The starting design is an antibody Fv whose heavy and light chains both rest against a glutaredoxin domain-containing protein from Bacillaceae. Every structure and every change in binding described here comes from computation, not from measurement.

Target sequence: MSTSIIVYTQQSCSHCHRQMEWMNKKHIPFEERDISNEDCRNEFLDLEGKGTPLTLLKSKNTNEIITGFNEKMLAKRLLLD

Starting design: VH: EVQLQESGPSLVKPSQTLSLTCSVTGDSLTVYPWSWIRKFPGNKLEYMGYIRSSGDTVYHPSLKSRISITRDTSKNQYYLQLNSVTTEDTATYYCARGTGDYWGQGTSVTVSS VL: DIVLTQSPATLSVTPGDSVSLSCRASQSVLFLLHWYQQKSHESPRLLIKYASSSISGIPSRFSGSGSGTDFTLSINSVETEDFGMYFCQQSDSDPRTFGGGTKLEIK

A model of the two together, with the target as the first chain:
């Protein structure tokens, strides 16, 4: 499986911490991108991000965005594939 | 690389519906917003509306009663419908991704009897 | 609707001159302002996004500045390929809107 996962975060975001803890517990690798960095902020805005966490799932020709810590959606996309 | 291509009629009669297709390669329609923009004679641009990654649409208020933007993710296409056109809808129509990092080549549409 | 007013409407210059194009918003758009170039018979090309962020493949002579209501696109040492129309566009508020454009032409 060649799905890469990017999680856009903020320093004081409690839902971001909860999501990352859940992903670590499930052994799901991901890249954190803190939107205080200008390039990460611009990426977040290009995706029309409104709040964190925002999760970008990237595979070959299939990309998907999950807004907020949606445990059911994340499990469906990441543990069933 | 991402590529966008508009297709549809170049001539439409007043009161009819203008229907355009944007065919996208190199990206999915479910991550970035996808827009329709038109350029009138006289070099004026209008942001007609866009479809978000969620499928929700945002329309220019002056067009809200006549415009529809839809998509077919299985064909990787999105569409513009503009009802009840008049000669004032004569323009070059563009499809574009997000903040306009990728545009189609544009398609010229004339509304005339 | 947020109105973007570009000035001047036409700017006539000699290649090698440095120029500044103005875009003023009717209310704050923060930094959510973008600049495009459009040459005859071509589609618009994104030059600068988010007021000042560079775009890969765009010559470094193009730069953007400003925030809130007052924005500037600067072209250092204009080249003959730069002549054409320039538009600003805001994405802070819906509907998204364009400025009326500045025509950059050879003197």
């Amino acid at each position: 499986m060649s799905t890469s996962i990017i999680v856009y975060t903020q320093q004081s975001c409690s839902h971001c911490h909860r999501q990352m803890e859940w992903m670590n517990k499930k052994h799901i690798p991901f890249e954190e991108r803190d939107i205080s960095n200008e390039d990460c902020r611009n990426e977040f805005l290009d995706l029309e991000g409104k709040g964190t966490p925002l999760t970008l799932l990237k595979s070959k020709n299939t990309n998907e965005i999950i807004t907020g810590f949606n445990e059911k959606m994340l499990a469906k996309r990441l543990l069933l594939d | 690389e991402v590529q966008l291509q508009e297709s549809g009629p170049s001539l439409v009669k007043p009161s009819q519906t203008l229907s355009l297709t944007c065919s996208v390669t190199g990206d999915s329609l479910t991550v970035y917003p996808w827009s329709w923009i038109r350029k009138f004679p006289g070099n004026k641009l209008e942001y007609m509306g866009y479809i978000r990654s969620s499928g929700d649409t945002v329309y220019h208020p002056s067009l809200k009663s006549r415009i529809s933007i839809t998509r077919d993710t299985s064909k990787n296409q999105y569409y513009l419908q503009l009802n009840s056109v008049t000669t004032e809808d004569t323009a070059t129509y563009y499809c574009a991704r997000g903040t306009g990092d990728y545009w189609g080549q544009g398609t010229s549409v004339t509304v005339s009897s | 609707d947020i109105v973007l007013t570009q000035s001047p409407a036409t700017l006539s210059v000699t290649p090698g001159d440095s120029v500044s194009l103005s875009c003023r918003a009717s209310q704050s758009v923060l930094f959510l302002l973008h600049w495009y170039q459009q040459k005859s018979h071509e589609s618009p090309r994104l030059l600068i996004k988010y007021a000042s962020s560079s775009i890969s493949g765009i010559p470094s002579r193009f730069s953007g500045s400003g925030s809130g209501t007052d924005f500037t696109l600067s072209i250092n040492s204009v080249e003959t390929e730069d002549f054409g129309m320039y538009f600003c566009q805001q994405s802070d508020s819906d509907p998204r809107t364009f400025g009326g454009g500045t025509k950059l032409e050879i003197k």

Numbering runs sequentially along each chain, and residues marked heavy or light belong to the antibody. The light chain faces a helical stretch of the target. Light F31 lies against R41 and L45, and light S53 hydrogen bonds to E38 and N42. Light Y50 packs against N42 and L45 and hydrogen bonds to both the side chain and the backbone of D46, which also forms a salt bridge with light K49.

Heavy Y32 covers target D46 and L47. Next along, the target's loop residue E48 touches heavy P33 and pairs with heavy R52 and light R96. On the target's strands, heavy V31 sits against L56, N63 and I65, while heavy T30 hydrogen bonds to the N63 backbone.

Round 1 tests heavy Y32K, a variant predicted to bind the target far worse. The tyrosine ring lies across target D46 and L47, and with lysine the complex has no reliable pose. A positive charge near an aspartate looks attractive, but a thin, flexible chain is likely a poor substitute for a broad ring.

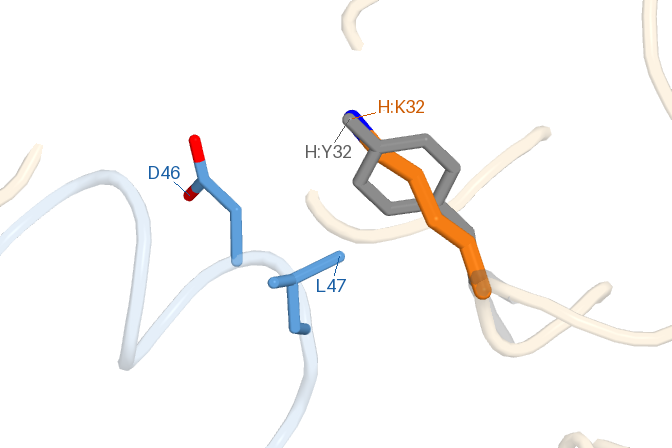
Heavy Y32K laid onto the parent's pose near target D46 and L47, with the old side chain gray, the new one orange and target residues blue. Dashes in these pictures mark polar contacts in a single prediction; the text goes by what most predictions agree on, which may be fewer bonds.

Round 2 makes heavy D27S, which is predicted to fall far below the parent sequence. This CDR-H1 aspartate only grazes target N63, yet the serine variant cannot be placed with confidence. So faint a contact does not explain the loss.

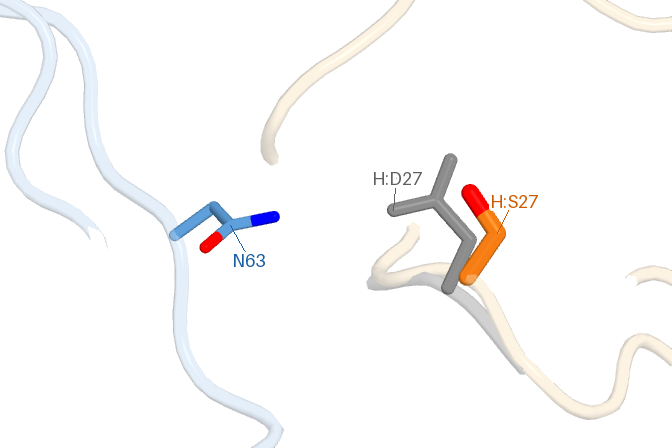
Heavy D27S laid onto the parent's pose, beside target N63.

In round 3, under light S53T, predicted affinity drops sharply. The serine in CDR-L2 hydrogen bonds to target E38 and N42, while threonine leaves the binding arrangement uncertain. Threonine keeps the hydroxyl but adds a methyl group, which may crowd the helix or turn the hydroxyl away from its partners.

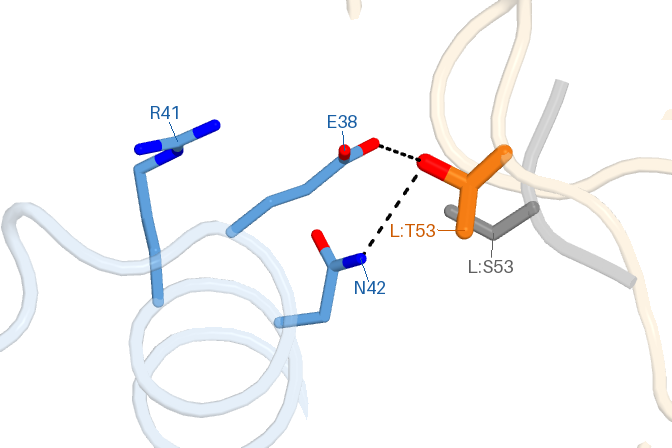
Light S53T with target E38, R41 and N42.

Round 4 brings heavy P33N, and modelled binding is much worse. Proline packs against target E48, and no dependable complex emerges with asparagine. Proline also restricts the backbone, so the edit may both remove a packing surface and loosen the end of CDR-H1.

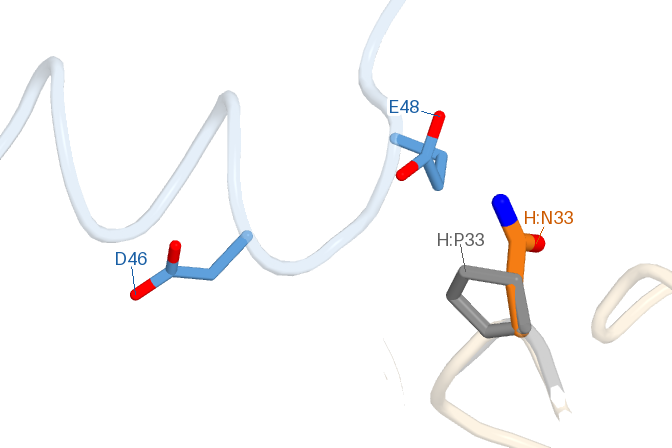
Heavy P33N with target D46 and E48.

Round 5 combines heavy S28T, heavy T99S and light S53R, and the computed verdict is greatly reduced binding. In the parent sequence, heavy S28 brushes target N63, heavy T99 brushes D46, and light S53 bonds to E38 and N42. The variant has no trustworthy pose. Bulky arginine at a position that already rejected threonine is a reasonable suspect, but the edits cannot be separated here.

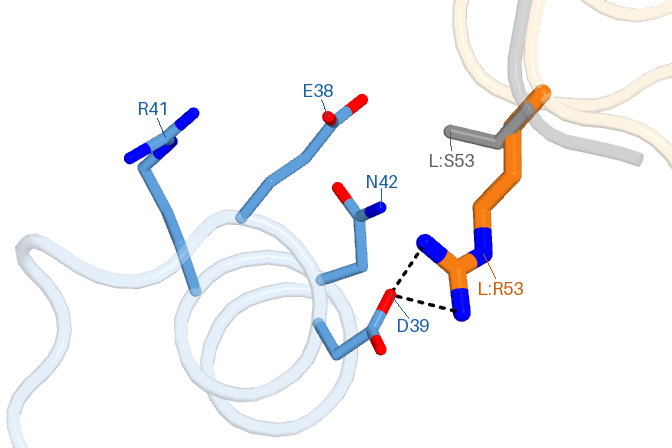
Light S53R with target E38, D39, R41 and N42.

Round 6 joins heavy D27G, heavy S28V and light F31W, a set predicted to be detrimental to binding. Glycine gives up the faint touch on target N63, while valine packs against that residue. Tryptophan keeps the phenylalanine's contact with L45 but loses R41.

The effects spread further. Heavy S53 gains hydrogen bonds to target E48 and heavy T99 settles against D46, but light Y50 loses its bond to the D46 backbone and light R96 loses its salt bridge to E48. The new contacts apparently do not repay the lost ones, though no single edit can be blamed.

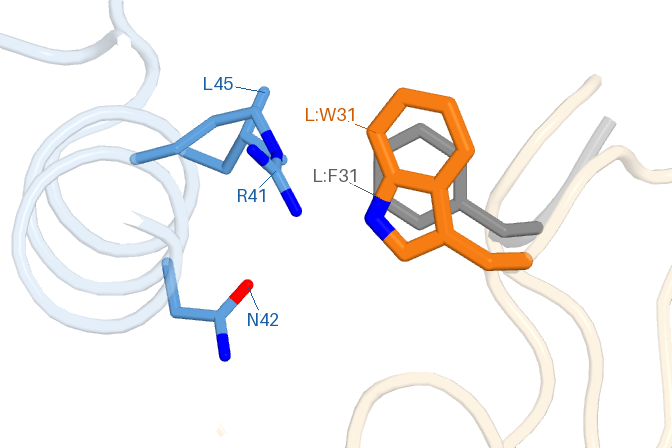
Light F31W with target R41, N42 and L45.

Round 7 tests light D92N, and this variant is predicted to bind better. Neither aspartate nor asparagine makes steady contact with the target from this CDR-L3 position, so direct contacts offer no explanation. One possibility is that removing a negative charge eases the approach to a surface carrying E38, D46 and E48. The edit enters the parent sequence.

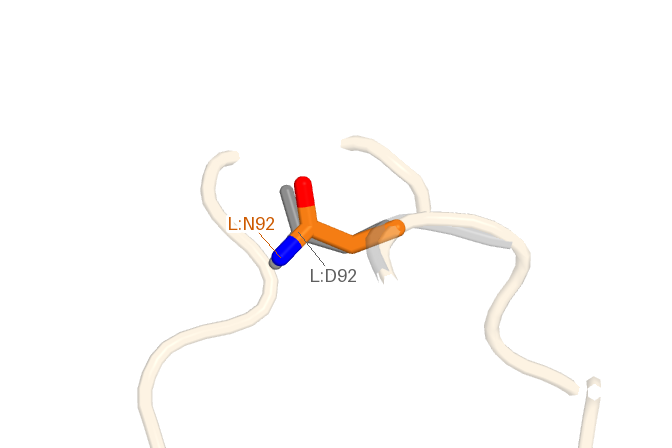
Light D92N, with no target residue close enough to be drawn.

Round 8 makes light Y50L, and the prediction places it far below the parent sequence. Tyrosine packs against target N42 and L45 while hydrogen bonding to the side chain and backbone of D46. The leucine variant finds no convincing pose. Leucine offers a hydrophobic surface but has neither the flat ring nor the hydroxyl, and this site plausibly needs both.

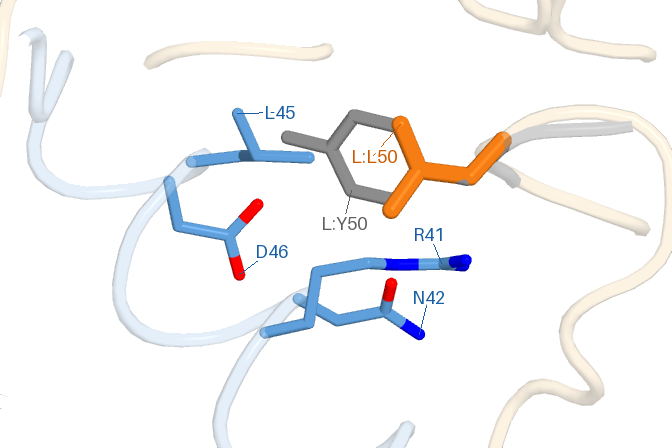
Light Y50L laid onto the parent's pose, with target R41, N42, L45 and D46.

In round 9, under heavy T99P, predicted affinity goes up. In the current parent sequence this CDR-H3 threonine packs against target D46, and proline does the same. Since the partner is unchanged, the gain may come from proline stiffening the short loop in a shape that suits the target. The edit is carried forward.

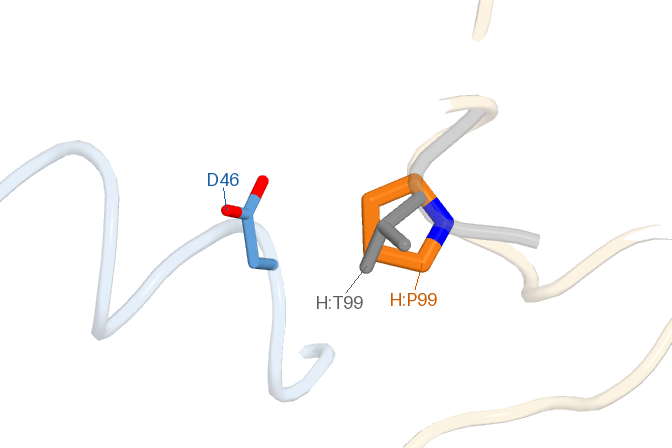
Heavy T99P beside target D46.

Round 10 takes heavy S28T alone, and modelled binding is essentially unaffected. The serine now hydrogen bonds to target N63, whereas threonine only skims it. That bond seems to be worth little, perhaps because water can readily replace it. The parent sequence keeps serine.

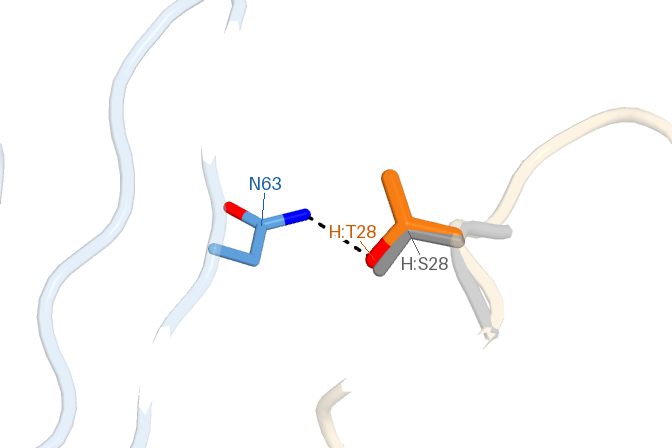
Heavy S28T beside target N63.

Round 11 tries light S52K, and the computed verdict is roughly unchanged binding. Serine has no steady target contact, and lysine just reaches target E38. The charges are complementary, but a glancing approach by a mobile side chain probably yields little. The parent sequence stays as it is.

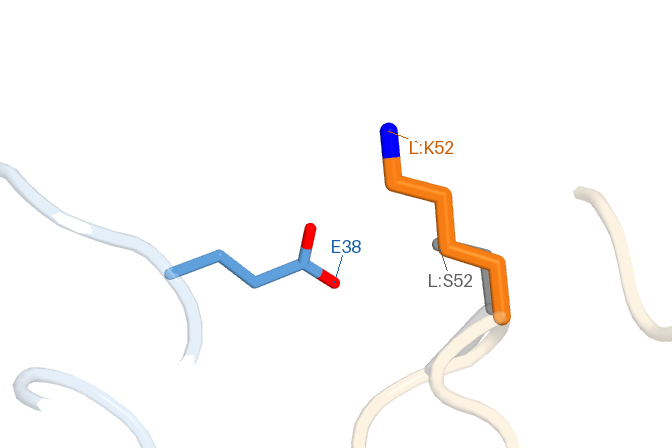
Light S52K beside target E38.

Round 12 makes heavy P99M, which is predicted to be detrimental to binding. Proline's packing against target D46 dwindles to a faint touch with methionine, and heavy D101 now lies close to D46, putting like charges together. This fits the idea that proline holds CDR-H3 in a useful shape. Proline stays.

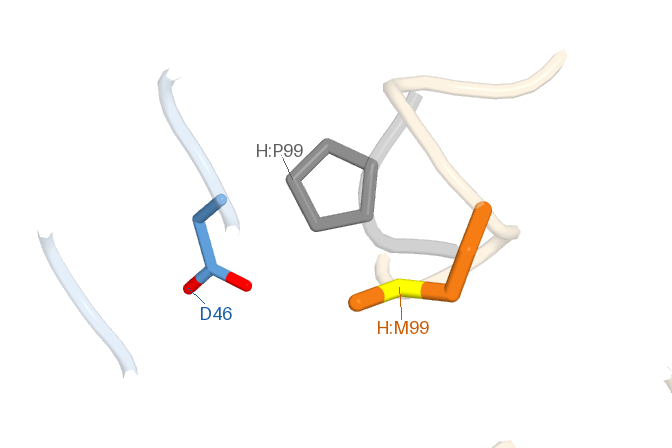
Heavy P99M beside target D46.

Round 13 combines heavy S28T, heavy Y50L and light S52K, and the variant is expected to bind better. Heavy Y50 belongs to CDR-H2 and is a different residue from the light Y50 of round 8. It grazes target E48, and its leucine replacement has no steady contact. As before, heavy T28 trades a hydrogen bond to N63 for a faint touch, and light K52 just reaches E38.

These contacts do not account for the gain. Heavy S28T and light S52K are each neutral alone, which suggests a role for heavy Y50L, but that edit is never tested by itself and the combination may be what matters. All three join the parent sequence.

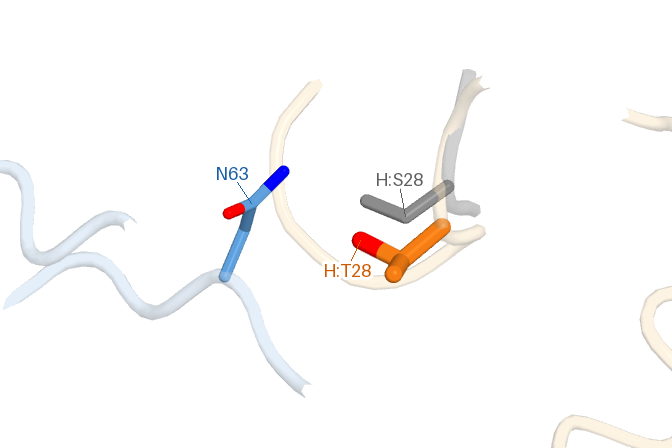
Heavy S28T beside target N63.

Round 14 brings heavy T28S, heavy P99T and light P95V, together predicted to fall below the parent sequence. Heavy position 28 skims target N63 with either residue, and light position 95 has no steady contact before or after. At heavy position 99, packing against D46 fades to a brush. That agrees with the earlier preference for proline, although losing the CDR-L3 proline could also contribute. None of the edits is kept.

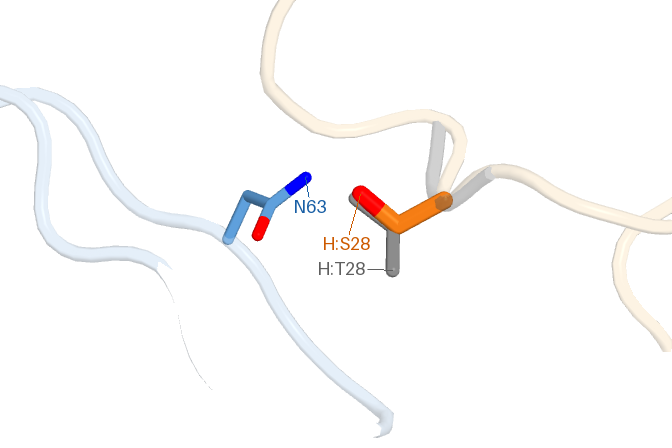
Heavy T28S beside target N63.

In round 15, under light S53N, predicted affinity falls steeply. Asparagine keeps the hydrogen bond to target N42 but loses the one to E38. Elsewhere, light F31 no longer packs against R41, nor heavy R52 against E48. A larger side chain here may nudge the whole interface out of register, which would also fit the threonine and arginine variants.

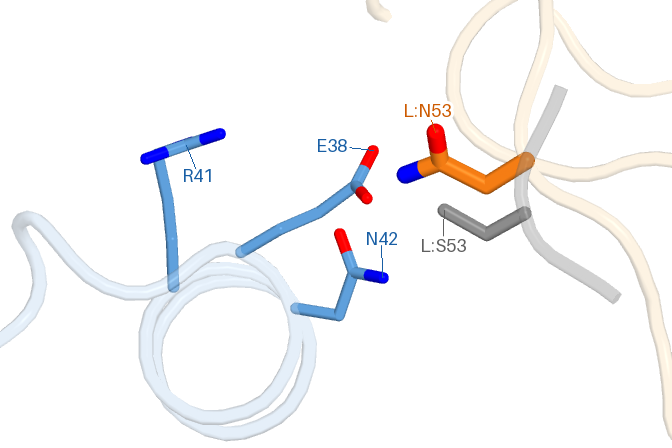
Light S53N with target E38, R41 and N42.

Round 16 repeats light Y50L on the updated parent sequence, and modelled binding is again much worse. The tyrosine still packs against target N42 and L45 and bonds to D46, and with leucine the pose is once more unreliable. The edits adopted since round 8 do not appear to make it dispensable.

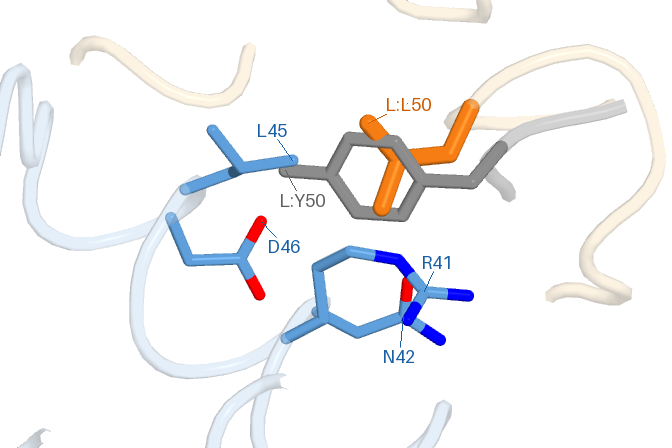
Light Y50L with target R41, N42, L45 and D46.

The best design overall is the one from round 13, carrying heavy S28T, Y50L and T99P with light S52K and D92N. It has a confidently modelled interface and is predicted to bind far better than the start.

Final design: VH: EVQLQESGPSLVKPSQTLSLTCSVTGDTLTVYPWSWIRKFPGNKLEYMGLIRSSGDTVYHPSLKSRISITRDTSKNQYYLQLNSVTTEDTATYYCARGPGDYWGQGTSVTVSS VL: DIVLTQSPATLSVTPGDSVSLSCRASQSVLFLLHWYQQKSHESPRLLIKYAKSSISGIPSRFSGSGSGTDFTLSINSVETEDFGMYFCQQSNSDPRTFGGGTKLEIK

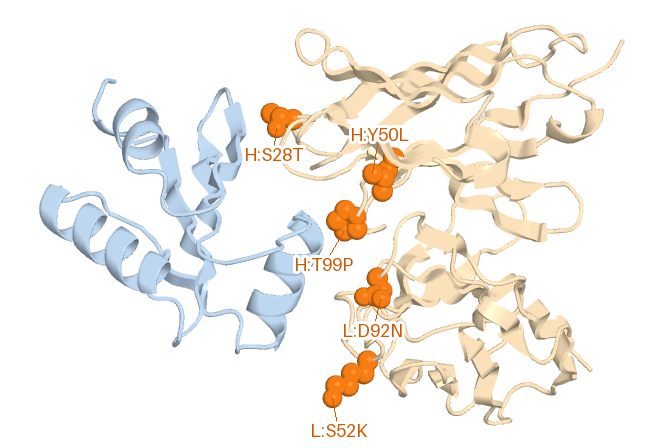
The whole final complex, with the target pale blue, the binder pale orange and side chains that differ from the start as orange spheres.

For this target, the predictions favor preserving the contacts along the stretch from E38 to E48. That means a tyrosine at light 50 to pack and hydrogen bond, a small serine at light 53 between E38 and N42, an aromatic ring at heavy 32 over D46 and L47, and prolines at heavy 33 and 99 against E48 and D46. The final model also retains positive partners for those two acids in light K49, heavy R52 and light R96, along with heavy T30 and V31 on the strands, though none of these is edited. Light F31 is changed only within a losing set, so keeping it is the cautious choice.

The predictions disfavor enlarging light S53, replacing the tyrosines at light 50 and heavy 32 with nonaromatic side chains, and letting an acidic residue drift toward target D46. They also favor keeping heavy D27, despite its faint contact. The modelled gains come from around the established contacts, through a neutral amide at light 92, a rigid residue in CDR-H3, and the combination of heavy T28, heavy L50 and light K52.